Biochemist: Which surface of the target does this binder cover?

Structural biologist: The target is a predicted SnoaL-like aldol condensation-catalyzing enzyme from Actinomycetes. The 91-residue minibinder lies against one of its helices, the neighboring loops and a few strand residues.

Biochemist: The target sequence is: MSTPDTATDTATENTALVTEFYTRAFNEGEPEAAARVALGDTYIQHNPGAPDGAEAFIGYVHHMRGRFPELQLQVKRTVASGDLVVTHSRFHLTPGDRGLAAADIWRVRDGRIVEHWDVIQEVPEQAANSNTMF

The starting binder is: SFNKETASRLVRALISKVDEVVDDGVNKDNAYVVAFLQALLLRHLKFIDKRGLLTDSMKEEVRKALRKWRRKIKPENIDEELYQELVEIVR

The two are predicted to dock like this:
Amino acid sequence: MSTPDTATDTATENTALVTEFYTRAFNEGEPEAAARVALGDTYIQHNPGAPDGAEAFIGYVHHMRGRFPELQLQVKRTVASGDLVVTHSRFHLTPGDRGLAAADIWRVRDGRIVEHWDVIQEVPEQAANSNTMF
Amino acid sequence: SFNKETASRLVRALISKVDEVVDDGVNKDNAYVVAFLQALLLRHLKFIDKRGLLTDSMKEEVRKALRKWRRKIKPENIDEELYQELVEIVR
Repeated sequence: MSTPDTATDTATENTALVTEFYTRAFNEGEPEAAARVALGDTYIQHNPGAPDGAEAFIGYVHHMRGRFPELQLQVKRTVASGDLVVTHSRFHLTPGDRGLAAADIWRVRDGRIVEHWDVIQEVPEQAANSNTMF
Repeated sequence: SFNKETASRLVRALISKVDEVVDDGVNKDNAYVVAFLQALLLRHLKFIDKRGLLTDSMKEEVRKALRKWRRKIKPENIDEELYQELVEIVR
């Protein structure tokens, strides 16, 4: 009888943690509760426009949801390896928009998200192919 | 380390990104992109201001950008509340 693959179990757990955190914060409008459950004591932010920490994340979510009350996040795919999770997502800011494409990298340690990077860009009106950004 | 020079470059970079969209033309279909970028600019300005790094030079750069955007964007495509918050923080 084989033992469980601990690396695979960890990647699956980390992916669920990140996906639940991200969607609870943005789609359910519960960034405080999401942060309390999922963010570590440290949360290192590499986006140059935001400070470290849960308070900065919570403030960003409220700021964006306040400006875009119809905001919706759609996580399109994830990749997980080691202590990292990558999410590839679409943000819709207003009904019917093309949205924004986001790639986020999350570090998870001891069941908590402790570090984050991102790139975000507009979904352009014109594309050289018919495949979409998603 | 984050200082007045790096803060200035960040502000100018965000102004440049808004300018790219505005220079291409703002309409009802892409106004959300301008609003998103302006919301990011406001967030960054608040961060910079809270740390005592918001200089008169940065304020003037933002004020010049705000005047350009007001001139080039039809009123119905401006997020007025956001625009006024930007005006206020660089007053």

What kind of evidence do we have?

Structural biologist: Every structure and every shift in binding here is computed rather than measured. Each variant changes the binder and is compared with the baseline, the best design so far.

Biochemist: What happens with Tyr32Trp and Glu85Asp together?

Structural biologist: Tyr32, on binder helix 2, rests against target Leu93, Asp97 and Gly99 and hydrogen-bonds to the Gly99 backbone. Glu85, on helix 4, forms a salt bridge with target Arg67. The pair is predicted to impair binding, and the variant cannot be placed reliably. Losing the hydroxyl or shortening the acid could each matter.

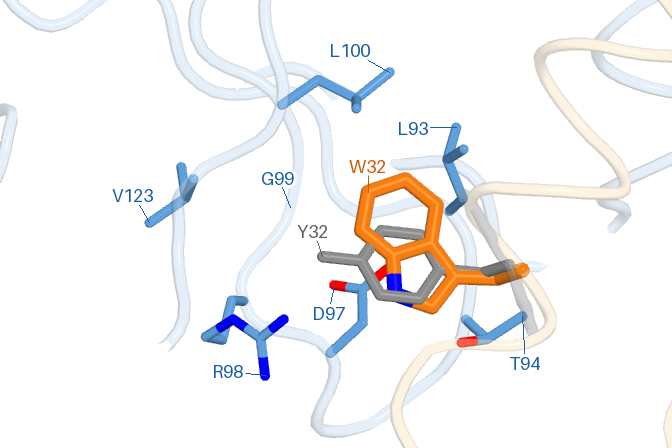
Tyr32Trp, overlaid on the baseline pose near target Leu93, Asp97 and Gly99, with the old side chain gray, the new one orange and target residues blue. Each close-up shows one of several predicted models, with close polar atoms joined by dashes; some don't hold up in repeat predictions, and the text doesn't count them.

Biochemist: And Leu82Trp?

Structural biologist: Leu82, on helix 4, leans on target Arg67. The modelled interaction gets weaker. The binder's position becomes uncertain, so I can only suggest that the indole is too bulky here.

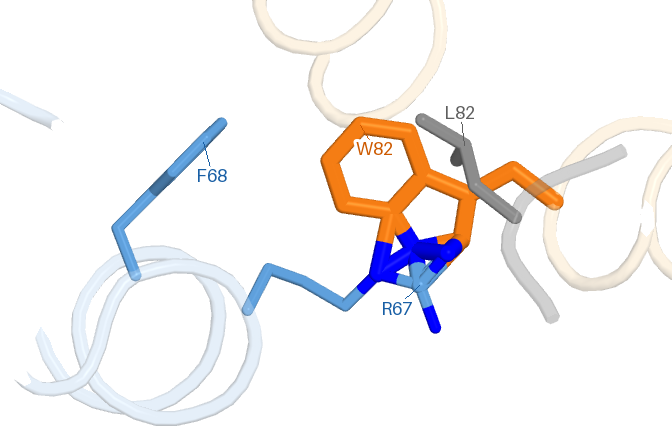
Leu82Trp beside target Arg67 and Phe68.

Biochemist: What about Phe36Met with Leu42Gly?

Structural biologist: Both are on helix 2. Phe36 nestles among target Met64, Leu93, Leu100 and Ile120, while Leu42 touches target His63. This is a poorer predicted binder, with no dependable contacts to inspect. Methionine may fill the hydrophobic pocket less well, and glycine removes a side chain and tends to loosen helices.

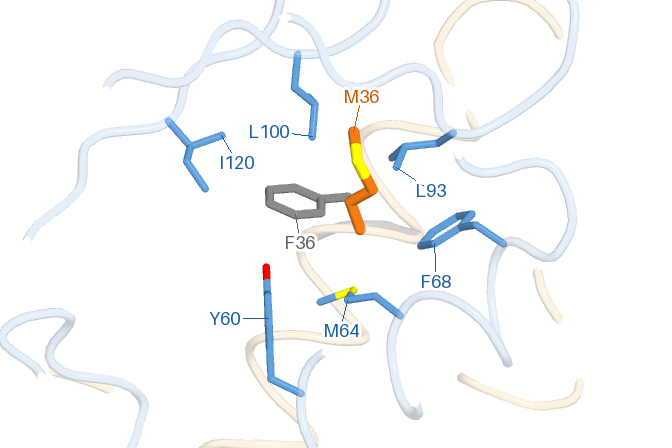
Phe36Met, overlaid on the baseline pose among target Met64, Leu93, Leu100 and Ile120.

Biochemist: How does Arg51Tyr with Glu85Val fare?

Structural biologist: Binder Arg51, on helix 2, only grazes target Pro51, and Glu85 has its salt bridge to target Arg67. These changes are predicted to impair binding, so the starting design remains the baseline. The new arrangement is unclear. Losing the charge pair may contribute, but neither change is isolated.

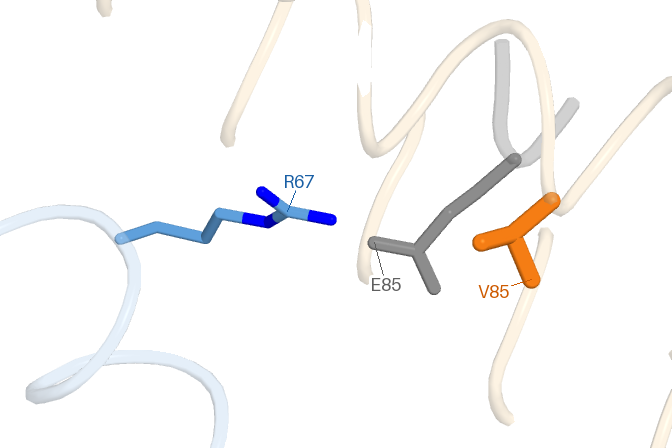
Glu85Val next to target Arg67.

Biochemist: What does Arg43Phe do?

Structural biologist: Arg43, on helix 2, hydrogen-bonds to the backbone of target Ala56 and lies along Gly59 and Tyr60. The modelled interaction gets much stronger, and this becomes the baseline. The ring contacts target Gly59, Tyr60 and His63. Elsewhere, binder Ala39 gains target Phe68, binder Tyr32 loses target Leu93, and binder Asp29 comes near the similarly charged target Glu125. Aromatic packing against this helix, where glycine leaves room, probably outweighs the lost hydrogen bond.

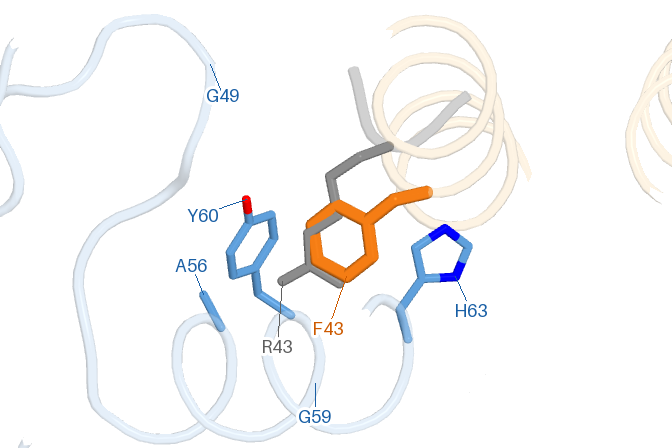
Arg43Phe with target Ala56, Gly59, Tyr60 and His63.

Biochemist: What about Leu40Phe plus Leu42Phe?

Structural biologist: On helix 2, Leu40 touches target Tyr60 and Met64, and Leu42 touches target His63. The variant is a far poorer predicted binder and has no settled placement. One or both rings may crowd the target helix.

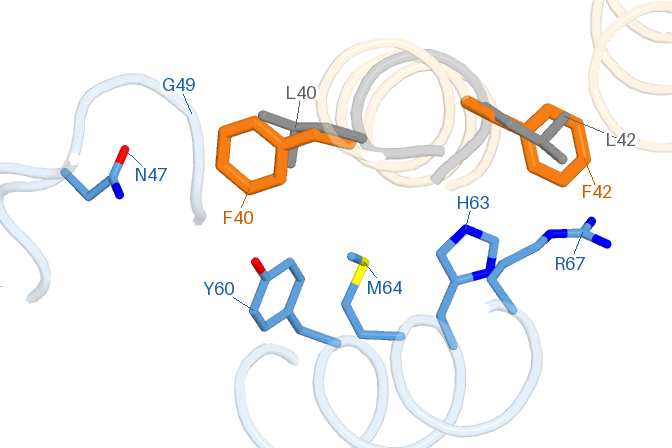
Leu40Phe and Leu42Phe near target Tyr60, His63 and Met64.

Biochemist: And Ala39Glu?

Structural biologist: Ala39 sits on helix 2 against target Met64, Arg67 and Phe68, its backbone hydrogen-bonded to target His63. Glutamate is predicted to impair binding severely. No trustworthy geometry emerges, but a space that suits a methyl group probably cannot hold a longer, charged side chain, even with an arginine nearby.

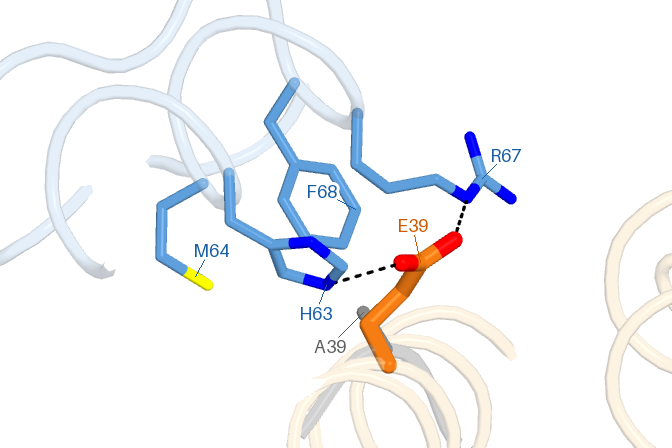
Ala39Glu among target His63, Met64, Arg67 and Phe68.

Biochemist: What comes of Phe47Val with Glu85Tyr?

Structural biologist: Phe47, on helix 2, rests on target Pro51, and Glu85 still pairs with target Arg67. This is a better predicted binder, and both changes carry forward. Val47 keeps the proline contact, while Tyr85 just brushes the arginine. Binder Lys50 gains a salt bridge to target Glu55, binder Arg51 settles against target Pro51, and binder Glu81 meets target Arg67. The smaller valine might let its neighbors approach, though this pair alone cannot assign the credit.

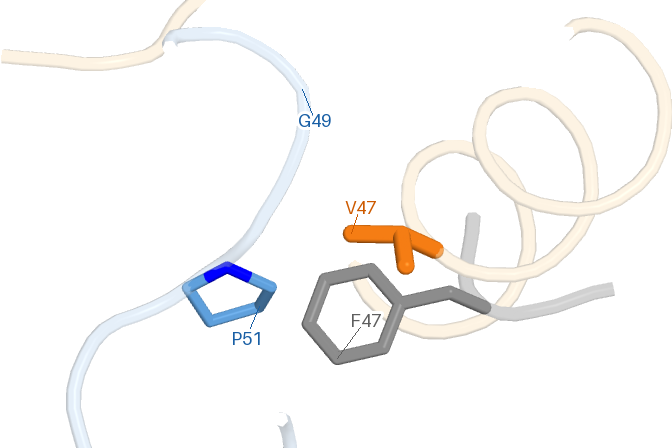
Phe47Val beside target Gly49 and Pro51.

Biochemist: How about Phe43Glu?

Structural biologist: In this baseline, Phe43 contacts target Ala50, Tyr60 and His63. The modelled interaction gets much weaker, and the binding geometry is unresolved. Since phenylalanine outperforms both arginine and glutamate, this spot seems to prefer a nonpolar ring to either charge.

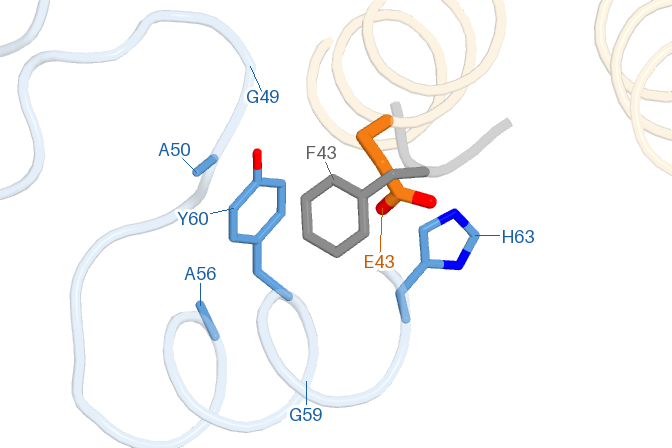
Phe43Glu with target Ala50, Tyr60 and His63.

Biochemist: What does Tyr32His do?

Structural biologist: Tyr32 now lies along the target loop of Asp97, Arg98 and Gly99, still hydrogen-bonded to the Gly99 backbone. Histidine makes a much poorer predicted binder, with no reliable fit to examine. Its shorter side chain may be unable to both cover the loop and reach that backbone.

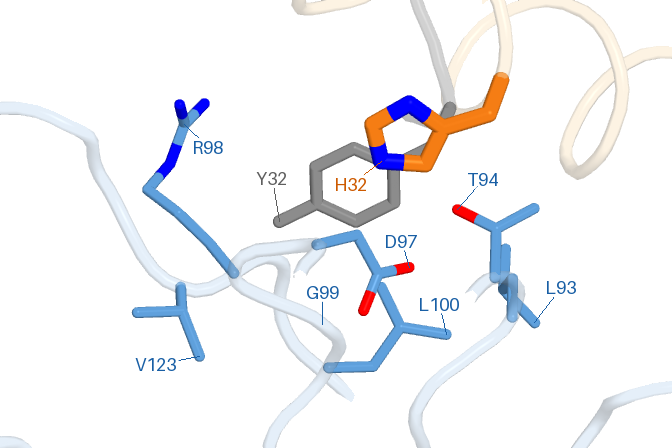
Tyr32His beside target Asp97, Arg98 and Gly99.

Biochemist: And Tyr32Gln combined with Val33Lys?

Structural biologist: Tyr32 holds that same loop, and its helix neighbor Val33 touches target Glu122. Together the changes are predicted to impair binding greatly. Lysine could in principle pair with the glutamate, but the complex is too uncertain to show that. Losing the tyrosine may be costly, though the lysine could share the blame.

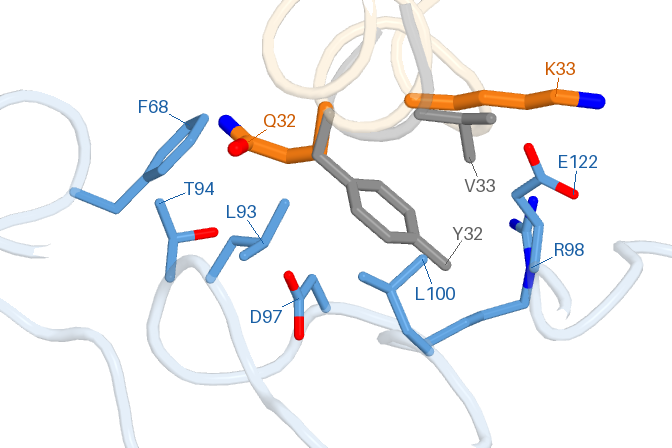
Tyr32Gln and Val33Lys near target Asp97, Arg98 and Glu122.

Biochemist: What about Leu42Phe alone?

Structural biologist: Leu42 lies against target His63. With phenylalanine, the modelled interaction gets far weaker, and the binder has no clear position. A rigid ring probably fits poorly here. This change could account for the earlier result with Leu40Phe, whose own effect stays unknown.

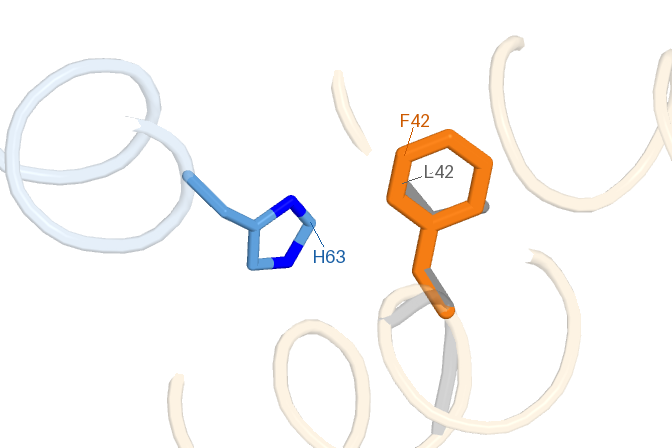
Leu42Phe, overlaid on the baseline pose beside target His63.

Biochemist: How does Leu37Tyr fare?

Structural biologist: Leu37, on helix 2, makes no consistent contact with the target. The change is predicted to improve binding and joins the baseline. Tyr37 hydrogen-bonds to target Glu122, while binder His44 stops resting on target Gly49. The longer side chain likely helps by bringing a hydroxyl to a polar partner that leucine cannot use.

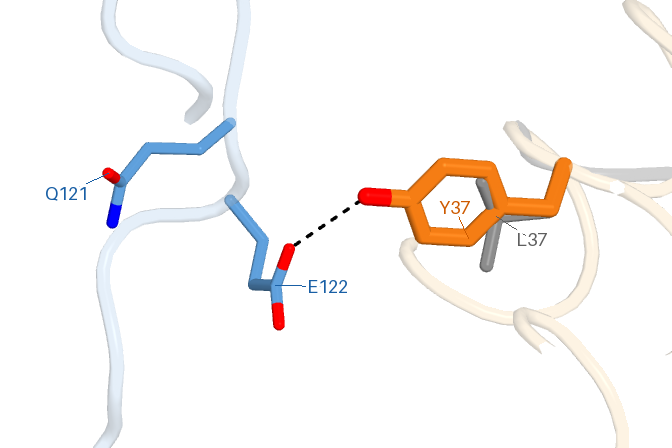
Leu37Tyr near target Gln121 and Glu122.

Biochemist: What happens with Leu40Val and Tyr85Gln?

Structural biologist: Leu40 sits against target Tyr60, and Tyr85 now rests on target Arg67. The result is a poorer predicted binder. Val40 hardly reaches Tyr60, although Gln85 hydrogen-bonds to Arg67 and binder Asp79 gains a salt bridge with it. The new polar contacts apparently fail to repay the lost packing, at one position or both.

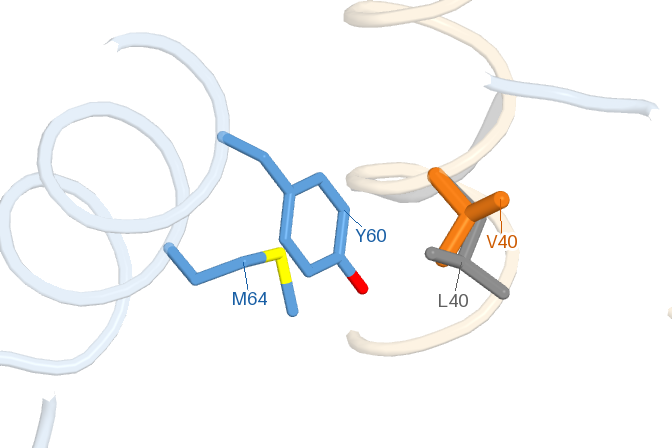
Leu40Val with target Tyr60 and Met64.

Biochemist: And Val47Phe, restoring the starting residue?

Structural biologist: Val47 touches target Pro51. The modelled interaction gets weaker. Phenylalanine touches the same proline, so the contacts don't explain the difference. The reversal does suggest that valine contributed when it arrived alongside Glu85Tyr.

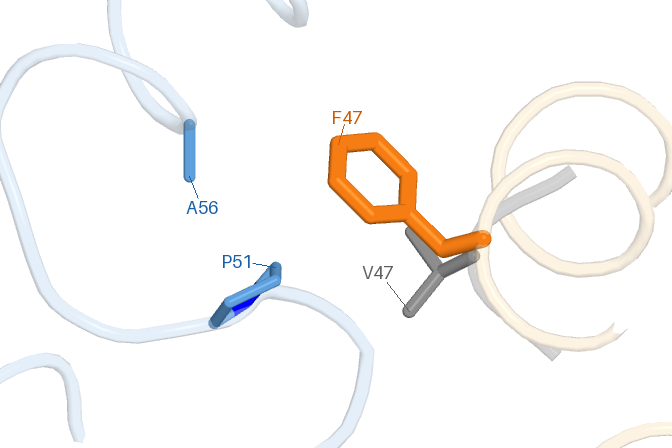
Val47Phe near target Pro51 and Ala56.

Biochemist: What about Tyr32Trp with Leu42Phe?

Structural biologist: Tyr32 covers target Asp97, Arg98 and Gly99 and bonds to the loop backbone, while Leu42 meets target His63. This variant is a far poorer predicted binder, and its contacts cannot be assigned. Leu42Phe alone carries a large penalty in an earlier baseline, so this says little about tryptophan itself.

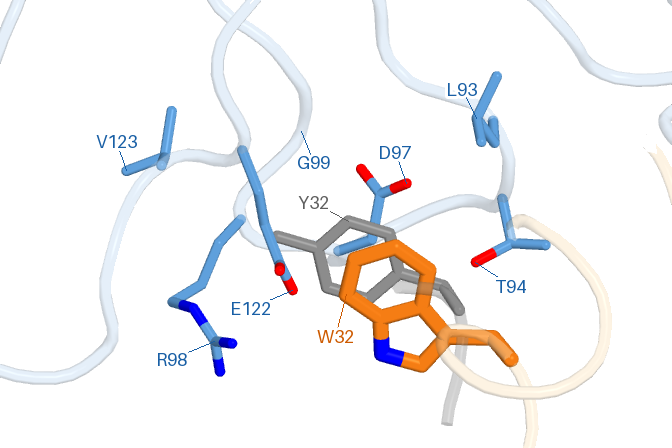
Tyr32Trp beside target Asp97, Arg98 and Gly99.

Biochemist: How do Phe36Ile and Phe43Pro do together?

Structural biologist: Phe36 occupies the pocket of target Met64, Leu93, Leu100 and Ile120, and Phe43 contacts target Ala50, Tyr60 and His63. The pair is predicted to impair binding sharply, leaving the docking in doubt. Both rings are gone, and proline may also distort helix 2, but these effects cannot be separated.

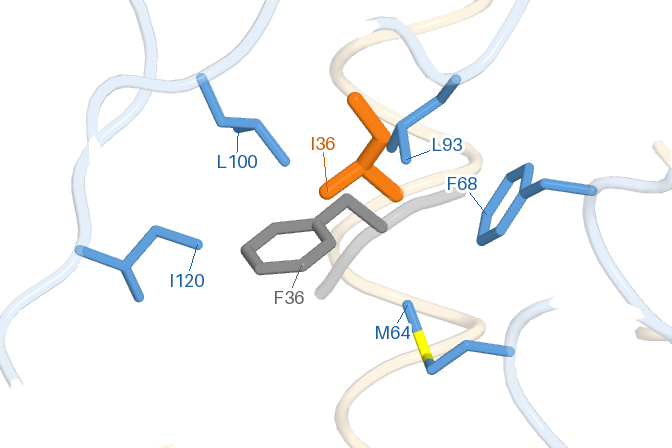
Phe36Ile, overlaid on the baseline pose among target Met64, Leu93, Leu100 and Ile120.

Biochemist: And Val47Tyr?

Structural biologist: Val47 rests on target Pro51. With tyrosine, the modelled interaction gets weaker. The proline contact persists, binder His44 regains packing and a backbone hydrogen bond with target Gly49, and binder Asp29 bonds through its backbone to target Arg98. However, binder Phe36 loses target Ile120, binder Phe43 loses target Ala50, and binder Tyr37 loses its bond to target Glu122. Both rings tried at position 47 trail valine, and this one may shift the helix away from more useful contacts.

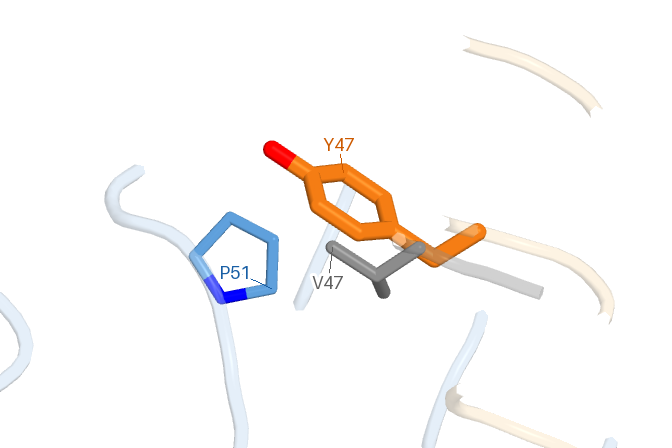
Val47Tyr next to target Pro51.

Biochemist: Which design comes out best overall?

Structural biologist: The one carrying Leu37Tyr, Arg43Phe, Phe47Val and Glu85Tyr. It is a far better predicted binder than the start, with a confidently modelled interface.

Its sequence is: SFNKETASRLVRALISKVDEVVDDGVNKDNAYVVAFYQALLLFHLKVIDKRGLLTDSMKEEVRKALRKWRRKIKPENIDEELYQYLVEIVR

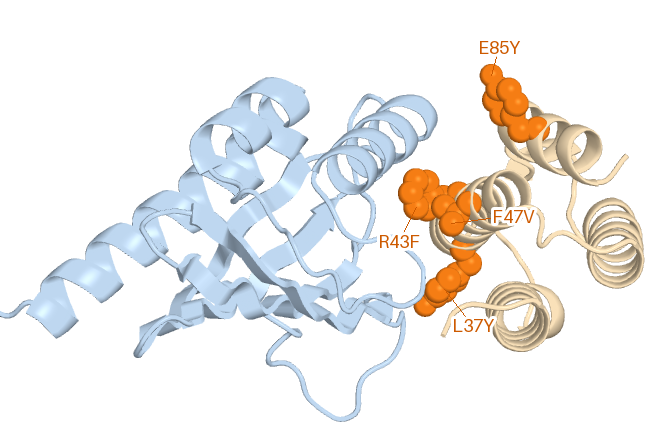
The whole final complex, with the target pale blue, the binder pale orange and side chains that differ from the start as orange spheres.

Biochemist: So what does this target want from a binder?

Structural biologist: The predictions favor a largely hydrophobic helix 2 with aromatic rings at particular places. Phenylalanine at binder position 43, against target Ala50, Tyr60 and His63, has the clearest support. They also favor tyrosine at 32, bonding to the backbone of target Gly99, and at 37, reaching target Glu122. Binder Phe36 in the hydrophobic pocket and Leu40 against target Tyr60 look worth keeping, though both are only changed in pairs.

Elsewhere they favor modest size: alanine at 39, leucine at 42 and valine at 47. On helix 4, binder Glu81 and Tyr85 meet target Arg67, but the tyrosine's own benefit is unproven. The predictions argue against glutamate at 39, either charge at 43, histidine at 32, and aromatic bulk at 42 or 47.